Biochemist: The target is Darcynin 1, a bacterial protein, and the binder is an antibody Fv.

Target sequence: MSDRPRLIAVVTLQVHPAWLALTRAERSARVAALAPVLARYPDVRVRWCDADALGRGYTDFALCEFDDLLRYHSLWEELRDTPLFTTPYMELRDALLGIEDGYRHHESQRREA

Starting VH and VL: VH: QVQLVQSGAEVKKPGSSVKVSCKASGGILRKYIISWVRQAPGQGLEWMGWIFHNVALTNYAQKFQGRVIITADESSNTAYMELNSLKSEDTAVYYCAKMNYEREDEYGYYTYYALDIWGQGTMVTVSS VL: DIVLTQTPLSLPVSLGDQASISCRSSQSLLDSNGNNDLHWYLQKPGQSPKLLIYKASNRASGVPDRFSGSGSGTDFTLKISRVEAEDLGVYFCSQNDLALPGTFGAGTKLELK

Folding the sequences together gives this model.
């Protein structure tokens, strides 16, 4: 089994007024249009979260789990080229990237070395 | 080899709901796109929707919007299709099916194209 | 929605005959990668559908070479060069673009004369 640690990204998003003006059906269609892009990167797990009043400077975020940084990067480059972001209906605000249990991984390698 | 095993036949009254399960073995269901397709007696196939649990996306056919809920449970490796406000016209065999894909290079062109693995089907009868 | 029109709806044959089934799409199924997202399934009596042909012309694993698919854009054909008893059943064409609703043709019943 691979020893590679899991990487976690929190990608914060800002919804634009144009998105809020869409009906639920229109929003659903635009989200469904992301499926072919996301399907090309099944090794990046994504959970979508509403932040709304809980967030400071963002309305939503995507929690991404992966073990290959280049795959995560390619996914978001393709997502940014979709009409969801180019119209724009949403703006990518920030990405917080970290290594899950990174300290334990570091300790394990020192003891083996 | 991936296999999909569905829950058993059900008899329901109009106005009630049904929830059909689809358990995967030989693979991790969360990573698949699982489609639900039904077939009324003597009729053709009708797509209902799909779930891509890995990225928390669902898509429903407009005909079923508001009545169908497709979910997945990672811990039990099972997908579910719930159809509410049942009518006699909903009498059908309900299938779950996994979408086929290939990876072409290390940067991951997964090609999704067709439903290659089907569950055995679940007969749902709605009678007054 | 994309409408798939199959002809004929019933195709009586003798064993050993050549059979040909047509599927016409209301919109082009040619994607940006040059693939036709048109697939063929066989449903034998009392069984679940099984994939025969994907992307218009590719045989699925274990499918005999007497089955062939052809066509592009809006017009597609499934051919069986020599019908065998195990080929009897209902044939469906299907399109499955993740960004659009998936649809099926009405089916073609291949049956003995």
């Amino acid at each position: 089994m691979s020893d590679r640690p899991r990487l976690i990204a929190v990608v914060t998003l800002q919804v634009h007024p144009a998105w809020l003006a869409l009906t639920r059906a229109e929003r659903s269609a635009r989200v469904a249009a992301l499926a072919p892009v996301l399907a090309r990167y099944p090794d990046v797990r994504v959970r979508w979260c509403d932040a709304d009043a809980l967030g400071r400077g963002y309305t939503d975020f995507a929690l991404c789990e992966f073990d290959d940084l280049l795959r995560y990067h390619s996914l978001w480059e393709e997502l940014r080229d979709t009409p969801l972001f180019t119209t724009p209906y949403m703006e990518l605000r920030d990405a917080l990237l970290g290594i899950e249990d990174g300290y334990r991984h570091h300790e394990s390698q020192r003891r083996e070395a | 080899q991936v296999q999909l095993v569905q829950s058993g036949a059900e008899v329901k009254k109009p106005g009630s709901s049904v929830k059909v399960s689809c358990k995967a073995s030989g693979g991790i269901l969360r990573k698949y796109i699982i489609s639900w397709v039904r077939q009324a007696p003597g009729q053709g196939l009708e797509w209902m929707g799909w779930i891509f649990h890995n990225v928390a996306l669902t898509n429903y056919a407009q005909k079923f919007q508001g009545r169908v809920i497709i979910t997945a449970d990672e811990s039990s490796n099972t997908a579910y299709m719930e159809l509410n406000s049942l009518k006699s016209e909903d009498t059908a065999v309900y299938y779950c099916a996994k979408m086929n894909y290939e990876r072409e290079d290390e940067y991951g062109y997964y090609t999704y194209y067709a439903l290659d693995i089907w569950g055995q089907g679940t007969m749902v009868t709605v009678s007054s | 929605d994309i409408v798939l029109t199959q002809t004929p709806l019933s195709l009586p044959v003798s064993l050993g005959d050549q059979a040909s089934i047509s599927c016409r799409s209301s919109q082009s199924l040619l994607d940006s990668n040059g693939n036709n997202d048109l697939h063929w399934y066989l449903q034998k009596p009392g069984q679940s559908p099984k994939l025969l042909i994907y992307k218009a012309s590719n045989r699925a694993s274990g499918v005999p070479d007497r089955f062939s698919g052809s066509g592009s854009g809006t017009d597609f054909t499934l051919k069986i060069s020599r019908v065998e008893a195990e080929d009897l059943g209902v044939y469906f064409c299907s399109q499955n673009d993740l960004a659009l609703p998936g649809t099926f043709g009405a089916g073609t019943k291949l049956e003995l004369k």

Where is the site?

Structural biologist: It covers the target's helical stretch from Ala29 to Arg40, the loop with Tyr41, Pro42 and Val44, the strand from Arg45 to Arg47, and Arg71 in another helix. Numbering runs sequentially along each chain. All structures here are computer models, and binding effects are predicted from them, not measured. The best design at any point is the baseline.

Biochemist: The first trial combines VH I33L, N54Y and L57I. What happens?

Structural biologist: A large predicted loss, with no reliable placement of the Fv. In the baseline, Asn54 in CDR-H2 hydrogen-bonds to the backbone of the target's Pro42 and Val44, and pairs backbone to backbone with Val46. VH Leu57 rests on the target's Ala35 and Leu38, while VH Ile33 only grazes Ala39. Tyrosine probably cannot replace the short amide, though the mutations aren't separated.

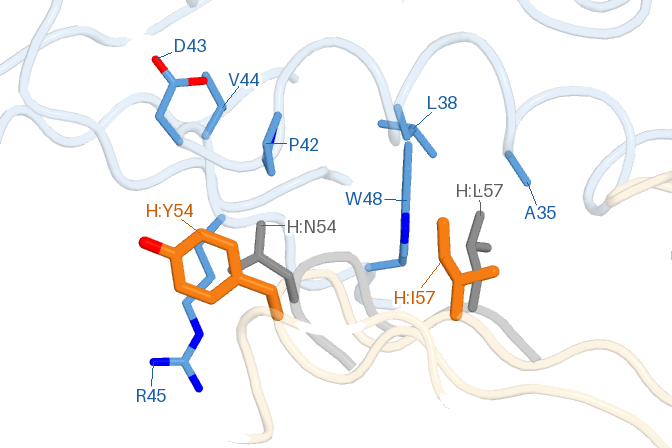
VH N54Y and L57I overlaid on the baseline pose near the target's Leu38, Pro42 and Val44, with old side chains gray, new ones orange and target residues blue. Only one of the repeated predictions is pictured each time, with dashes for its possible hydrogen bonds; only those that persist from model to model count as bonds in the text.

Biochemist: What about VH Y110S, in CDR-H3?

Structural biologist: Predicted affinity is essentially unchanged. Tyr110 lies against the target's Arg40 and Pro42, whereas serine just brushes Arg40. The hydrogen bond from the VH Gly108 backbone to the target's Arg71 also goes. Those contacts appear to contribute little, so the baseline stays.

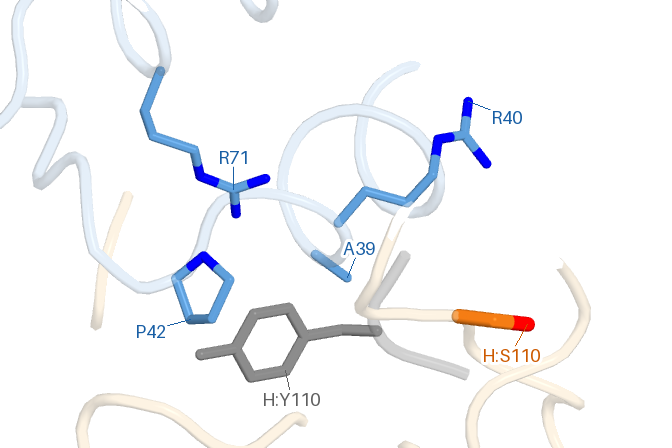
VH Y110S with the target's Ala39, Arg40, Pro42 and Arg71.

Biochemist: And VH W50D, V55Y and L57V together?

Structural biologist: They are predicted to destabilize the complex severely, and its arrangement becomes uncertain. These CDR-H2 residues cover a nonpolar patch on the target: Trp50 on Ala35, Val55 on Leu38 and Val46, and Leu57 on Ala35 and Leu38. A charge, a bulky ring and a shorter side chain could each spoil that fit.

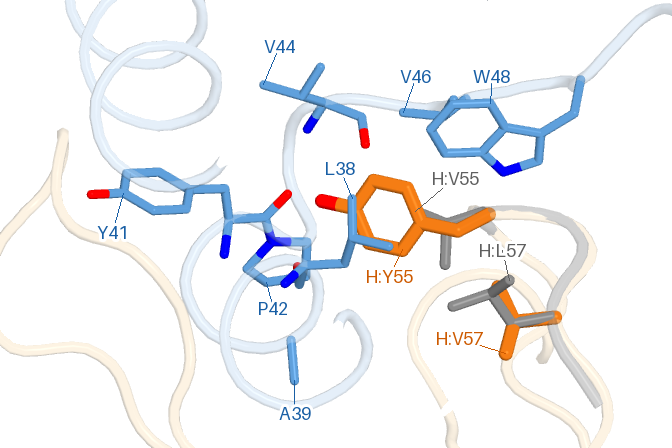
VH V55Y and L57V overlaid on the baseline pose near the target's Leu38, Val44, Val46 and Trp48.

Biochemist: How does VH V55I do alone?

Structural biologist: The predicted loss is large, and no dependable pose emerges. Besides touching the target's Leu38 and Val46, Val55 hydrogen-bonds through its backbone to Trp48. Isoleucine keeps the chemistry and adds only one carbon, so I infer that space is tight here. That would also fit the earlier tyrosine.

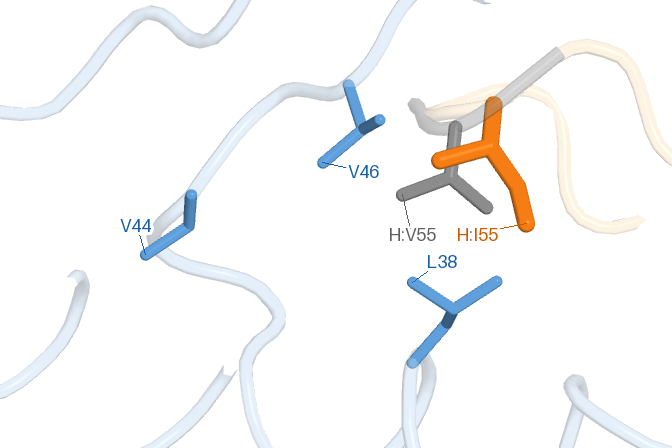
VH V55I with the target's Leu38, Val44 and Val46.

Biochemist: Does VH W50T change anything?

Structural biologist: Predicted affinity is far lower, and the model cannot settle on a binding mode. Trp50 lays a broad ring against the target's Ala35, whose lone methyl group lets a partner come close. Threonine, like aspartate before it, is probably too small and polar to fill that space. The ring may also support the neighboring loops.

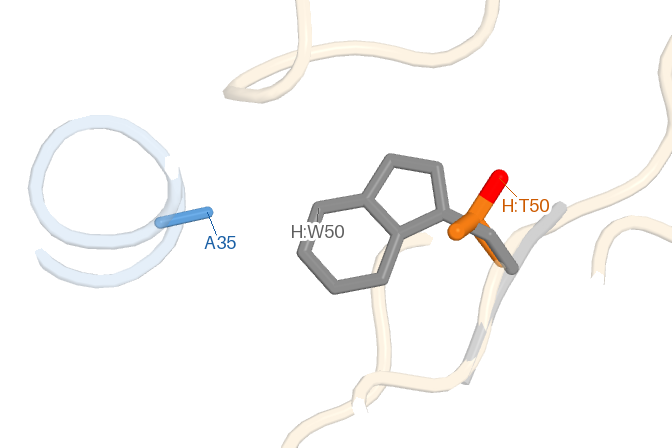
VH W50T overlaid on the baseline pose beside the target's Ala35.

Biochemist: Next is VH L57Y with VL L98F, in CDR-L3.

Structural biologist: That brings a large predicted loss. Both leucines meet the target's helix, VH Leu57 at Ala35 and Leu38, and VL Leu98 at Ala35 and Pro36. With aromatic rings in their place, there is no trustworthy complex to inspect. Crowding is plausible, but could come from either one.

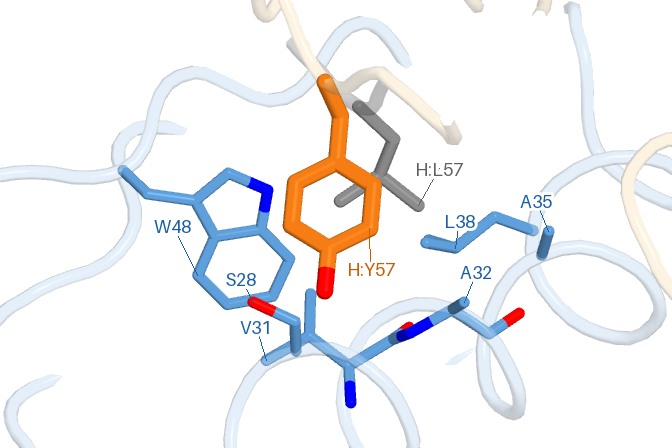
VH L57Y overlaid on the baseline pose near the target's Val31, Ala32, Ala35 and Leu38.

Biochemist: What of VH N54W with VL L98Y?

Structural biologist: The pair is predicted to destabilize the complex greatly, leaving the docking unresolved. Tryptophan lacks the compact amide that lets VH Asn54 bond to the backbone of the target's loop. VL Tyr98 also brings extra bulk where leucine meets the target's Ala35 and Pro36. Either could be responsible.

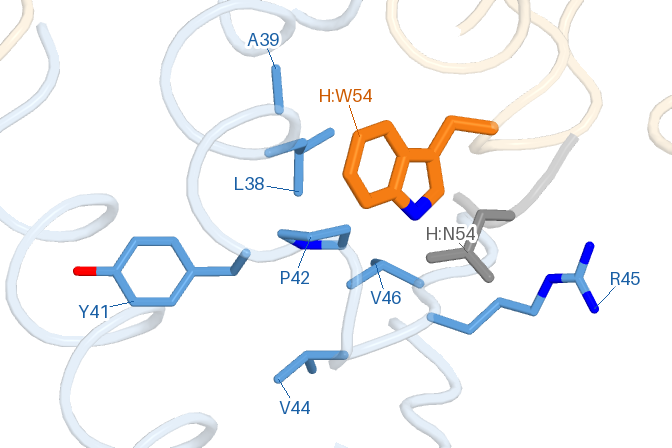
VH N54W with the target's Pro42, Val44, Arg45 and Val46.

Biochemist: Then VH N54I, Y107W and Y110L?

Structural biologist: Predicted affinity drops sharply, with no credible pose. In CDR-H3, Tyr107 bonds to the target's Arg71 through its backbone, which tryptophan could in principle also do, and Tyr110 has already tolerated serine. My suspicion falls on position 54, since isoleucine is near asparagine in size but its side chain cannot hydrogen-bond. This trial doesn't isolate it, though.

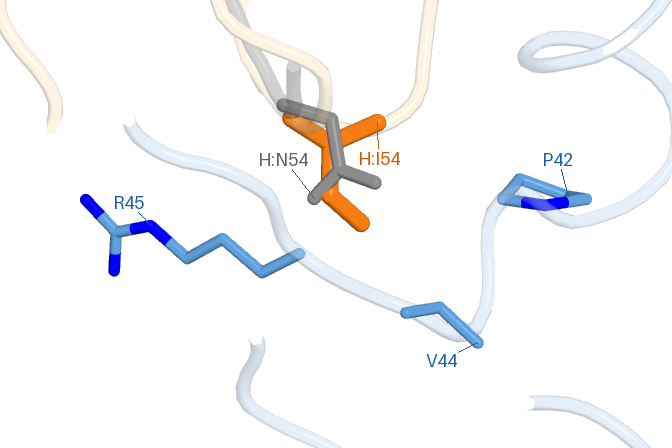
VH N54I overlaid on the baseline pose near the target's Pro42, Val44 and Arg45.

Biochemist: What does VL A99W do?

Structural biologist: It gives a predicted loss, though a milder one, and the Fv's position becomes doubtful. Ala99 in CDR-L3 sits against the target's Pro36. A methyl group suits so close an approach to the helix, and an indole probably needs more room than there is.

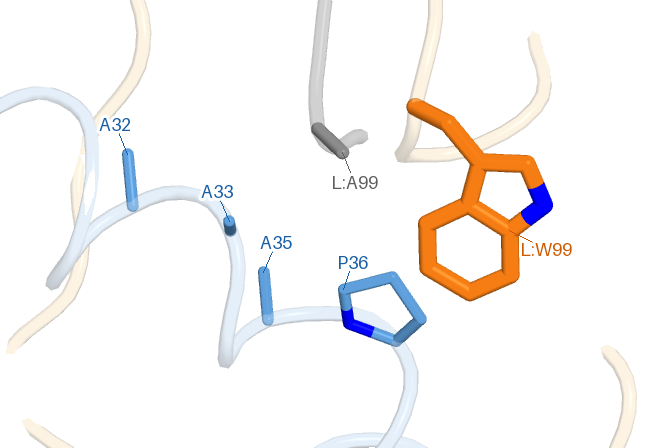
VL A99W with the target's Ala32, Ala33, Ala35 and Pro36.

Biochemist: And VH R103A?

Structural biologist: There is no appreciable predicted change. Arg103 in CDR-H3 puts its positive charge near the target's Arg71, while alanine makes no lasting contact. Removing a repulsion might be expected to help, but exposed arginines can often swing apart, so it may have cost little. The starting design remains the baseline.

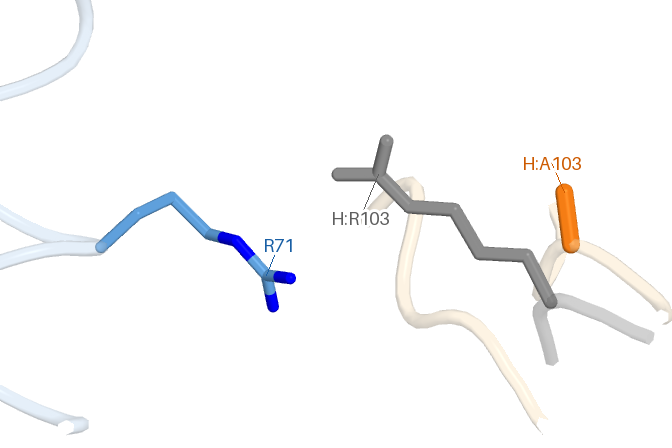
VH R103A with the target's Arg71.

Biochemist: How about VH I33L paired with VL L98F?

Structural biologist: Predicted affinity is lower, and the pose is uncertain. VH Ile33 in CDR-H1 scarcely reaches the target's Ala39, while VL Leu98 lies on Ala35 and Pro36, so the phenylalanine may crowd the helix. The loss is smaller than when L98F accompanies VH L57Y, hinting that the tyrosine does harm of its own.

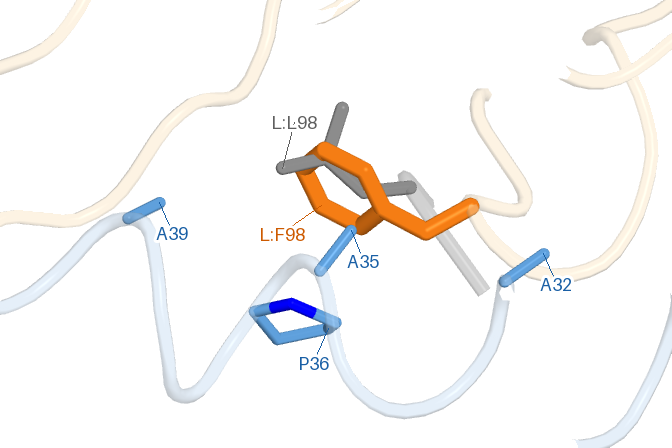
VL L98F with the target's Ala32, Ala35, Pro36 and Ala39.

Biochemist: What comes of VH Y113N, in CDR-H3?

Structural biologist: A predicted gain, and this becomes the baseline. Neither tyrosine nor asparagine keeps contact with the target here, but nearby VH Tyr109 now leans on the target's Tyr41. The effect is presumably indirect, perhaps through the way CDR-H3 folds.

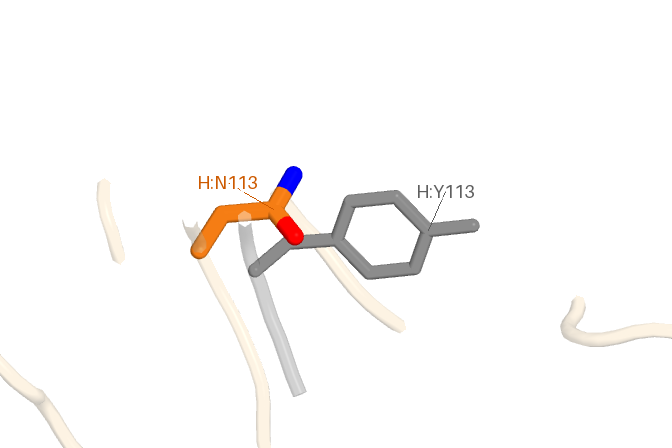
VH Y113N, with no target residue near enough to be drawn.

Biochemist: On that baseline, what do VH F52W, VH Y112V and VL N33D do?

Structural biologist: They are predicted to destabilize the complex, so the baseline stands. VH Trp52 keeps the phenylalanine's contacts with the target's Leu38 and Ala39, and reaches Pro42 too. But VH Val112 loses the tyrosine's hold on Ala39, and VL Ala99 leaves the target's Ala33. VL position 33 stays clear of the target either way. The added contact may not offset what is lost, or the larger ring may itself fit poorly.

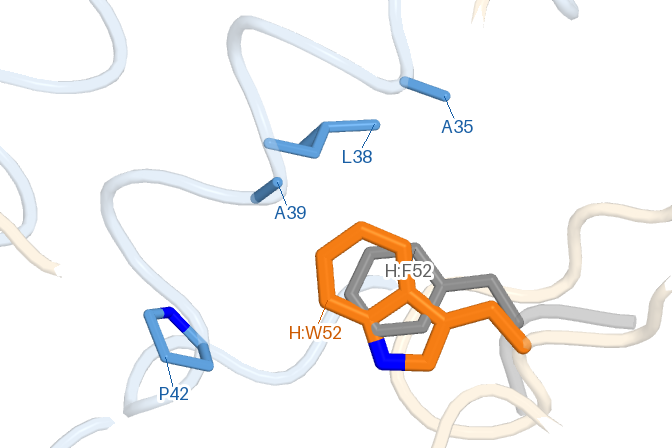
VH F52W with the target's Ala35, Leu38, Ala39 and Pro42.

Biochemist: And VH Y110D with VL P101A?

Structural biologist: Predicted affinity is higher, and both mutations are carried forward. VH Tyr110 only skims the target's Arg40 in the baseline, and aspartate forms no steady salt bridge in its place. VL position 101 is out of contact before and after. The pose shifts: VH Tyr101 comes onto the target's Ala39, VH Tyr112 leaves it, VH Tyr109 leaves Tyr41, and the VH Val55 backbone bond to Trp48 disappears. Reseating the Fv may be what helps, but the contacts don't clearly explain it or single out either mutation.

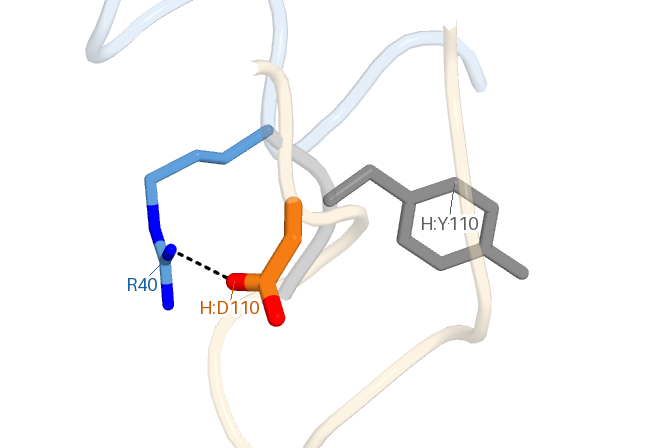
VH Y110D with the target's Arg40.

Biochemist: What about VH R30S, N54L and L57S?

Structural biologist: The result is a large predicted loss, with no convincing docked structure. Arg30 in CDR-H1 lies against the target's Arg45 despite their like charges, so serine removes both repulsion and packing. Leu54 gives up the side-chain hydrogen bonds to the target's loop, and Ser57 removes a leucine that now rests on the target's Val31. Any benefit at position 30 could be masked by the other two.

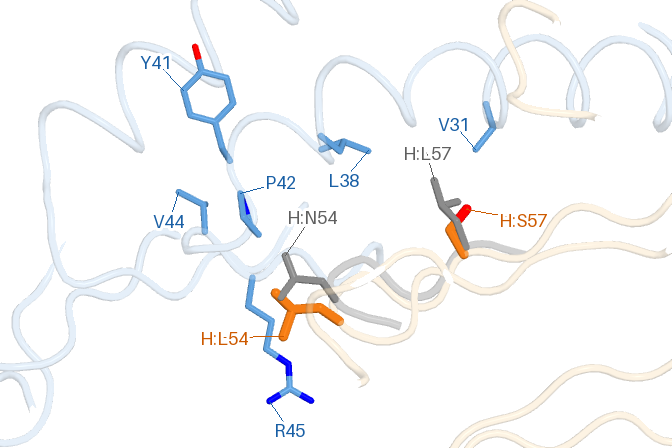
VH N54L and L57S overlaid on the baseline pose near the target's Val31, Pro42, Val44 and Arg45.

Biochemist: And VH A56M, VH Y101G and VL L98V?

Structural biologist: Together they are predicted to stabilize the complex, and they join the baseline. VH Ala56 in CDR-H2 hardly touches the target's Val46, whereas the long, flexible methionine lies along Arg47, whose hydrocarbon stem can offer a nonpolar surface. VH Gly101 gives up the tyrosine's contact with the target's Ala39. VL Val98 trades leucine's packing on Ala35 and Pro36 for glancing contacts with Ala32, Ala33 and Pro36. Methionine is an appealing explanation, but the smaller residues might also ease the fit.

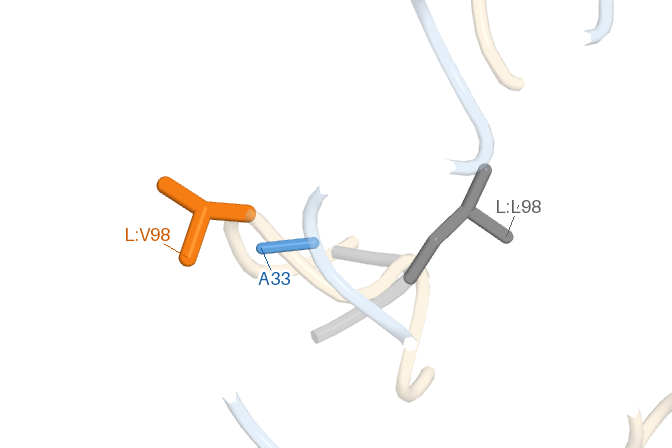
VL L98V beside the target's Ala33, with the previous binder overlaid on the new pose.

Biochemist: Which design is best overall?

Structural biologist: This one, with VH A56M, Y101G, Y110D and Y113N, and VL L98V and P101A. Its predicted affinity is far higher than the starting design's, and its interface is modelled with confidence.

Final VH and VL: VH: QVQLVQSGAEVKKPGSSVKVSCKASGGILRKYIISWVRQAPGQGLEWMGWIFHNVMLTNYAQKFQGRVIITADESSNTAYMELNSLKSEDTAVYYCAKMNGEREDEYGYDTYNALDIWGQGTMVTVSS VL: DIVLTQTPLSLPVSLGDQASISCRSSQSLLDSNGNNDLHWYLQKPGQSPKLLIYKASNRASGVPDRFSGSGSGTDFTLKISRVEAEDLGVYFCSQNDVALAGTFGAGTKLELK

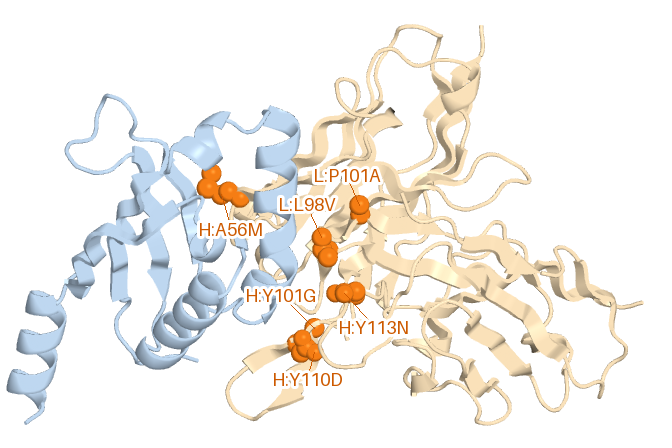
The whole final complex, with the target pale blue, the binder pale orange and side chains that differ from the start as orange spheres.

Biochemist: So what does this target want from a binder?

Structural biologist: The predictions favor a closely fitted CDR-H2. In VH, that means a broad aromatic Trp50 on the target's Ala35, Phe52 on Leu38 and Ala39, a compact Val55 on Leu38 and Val46, and Leu57 on Val31. VH Asn54 supplies a small polar group for the backbone of the target's loop. Every variant replacing Asn54 or Leu57 shows a large predicted loss, though always alongside other mutations. Toward the target's strand, VH Glu74 in the framework forms a salt bridge with Arg45, and VH Met56 reaches Arg47.

In CDR-L3, the predictions favor modest nonpolar side chains along the target's helix: VL Val98, Ala99 on Ala32, and Leu100 on Pro36. CDR-H3 is more forgiving. VH Tyr109 stays on the target's Arg40, but positions 101, 110 and 113 need not be aromatic.

They argue against a small polar residue at VH 50, extra bulk at VH 55 or VL 99, and probably rings at VL 98 or hydrophobic replacements at VH 54.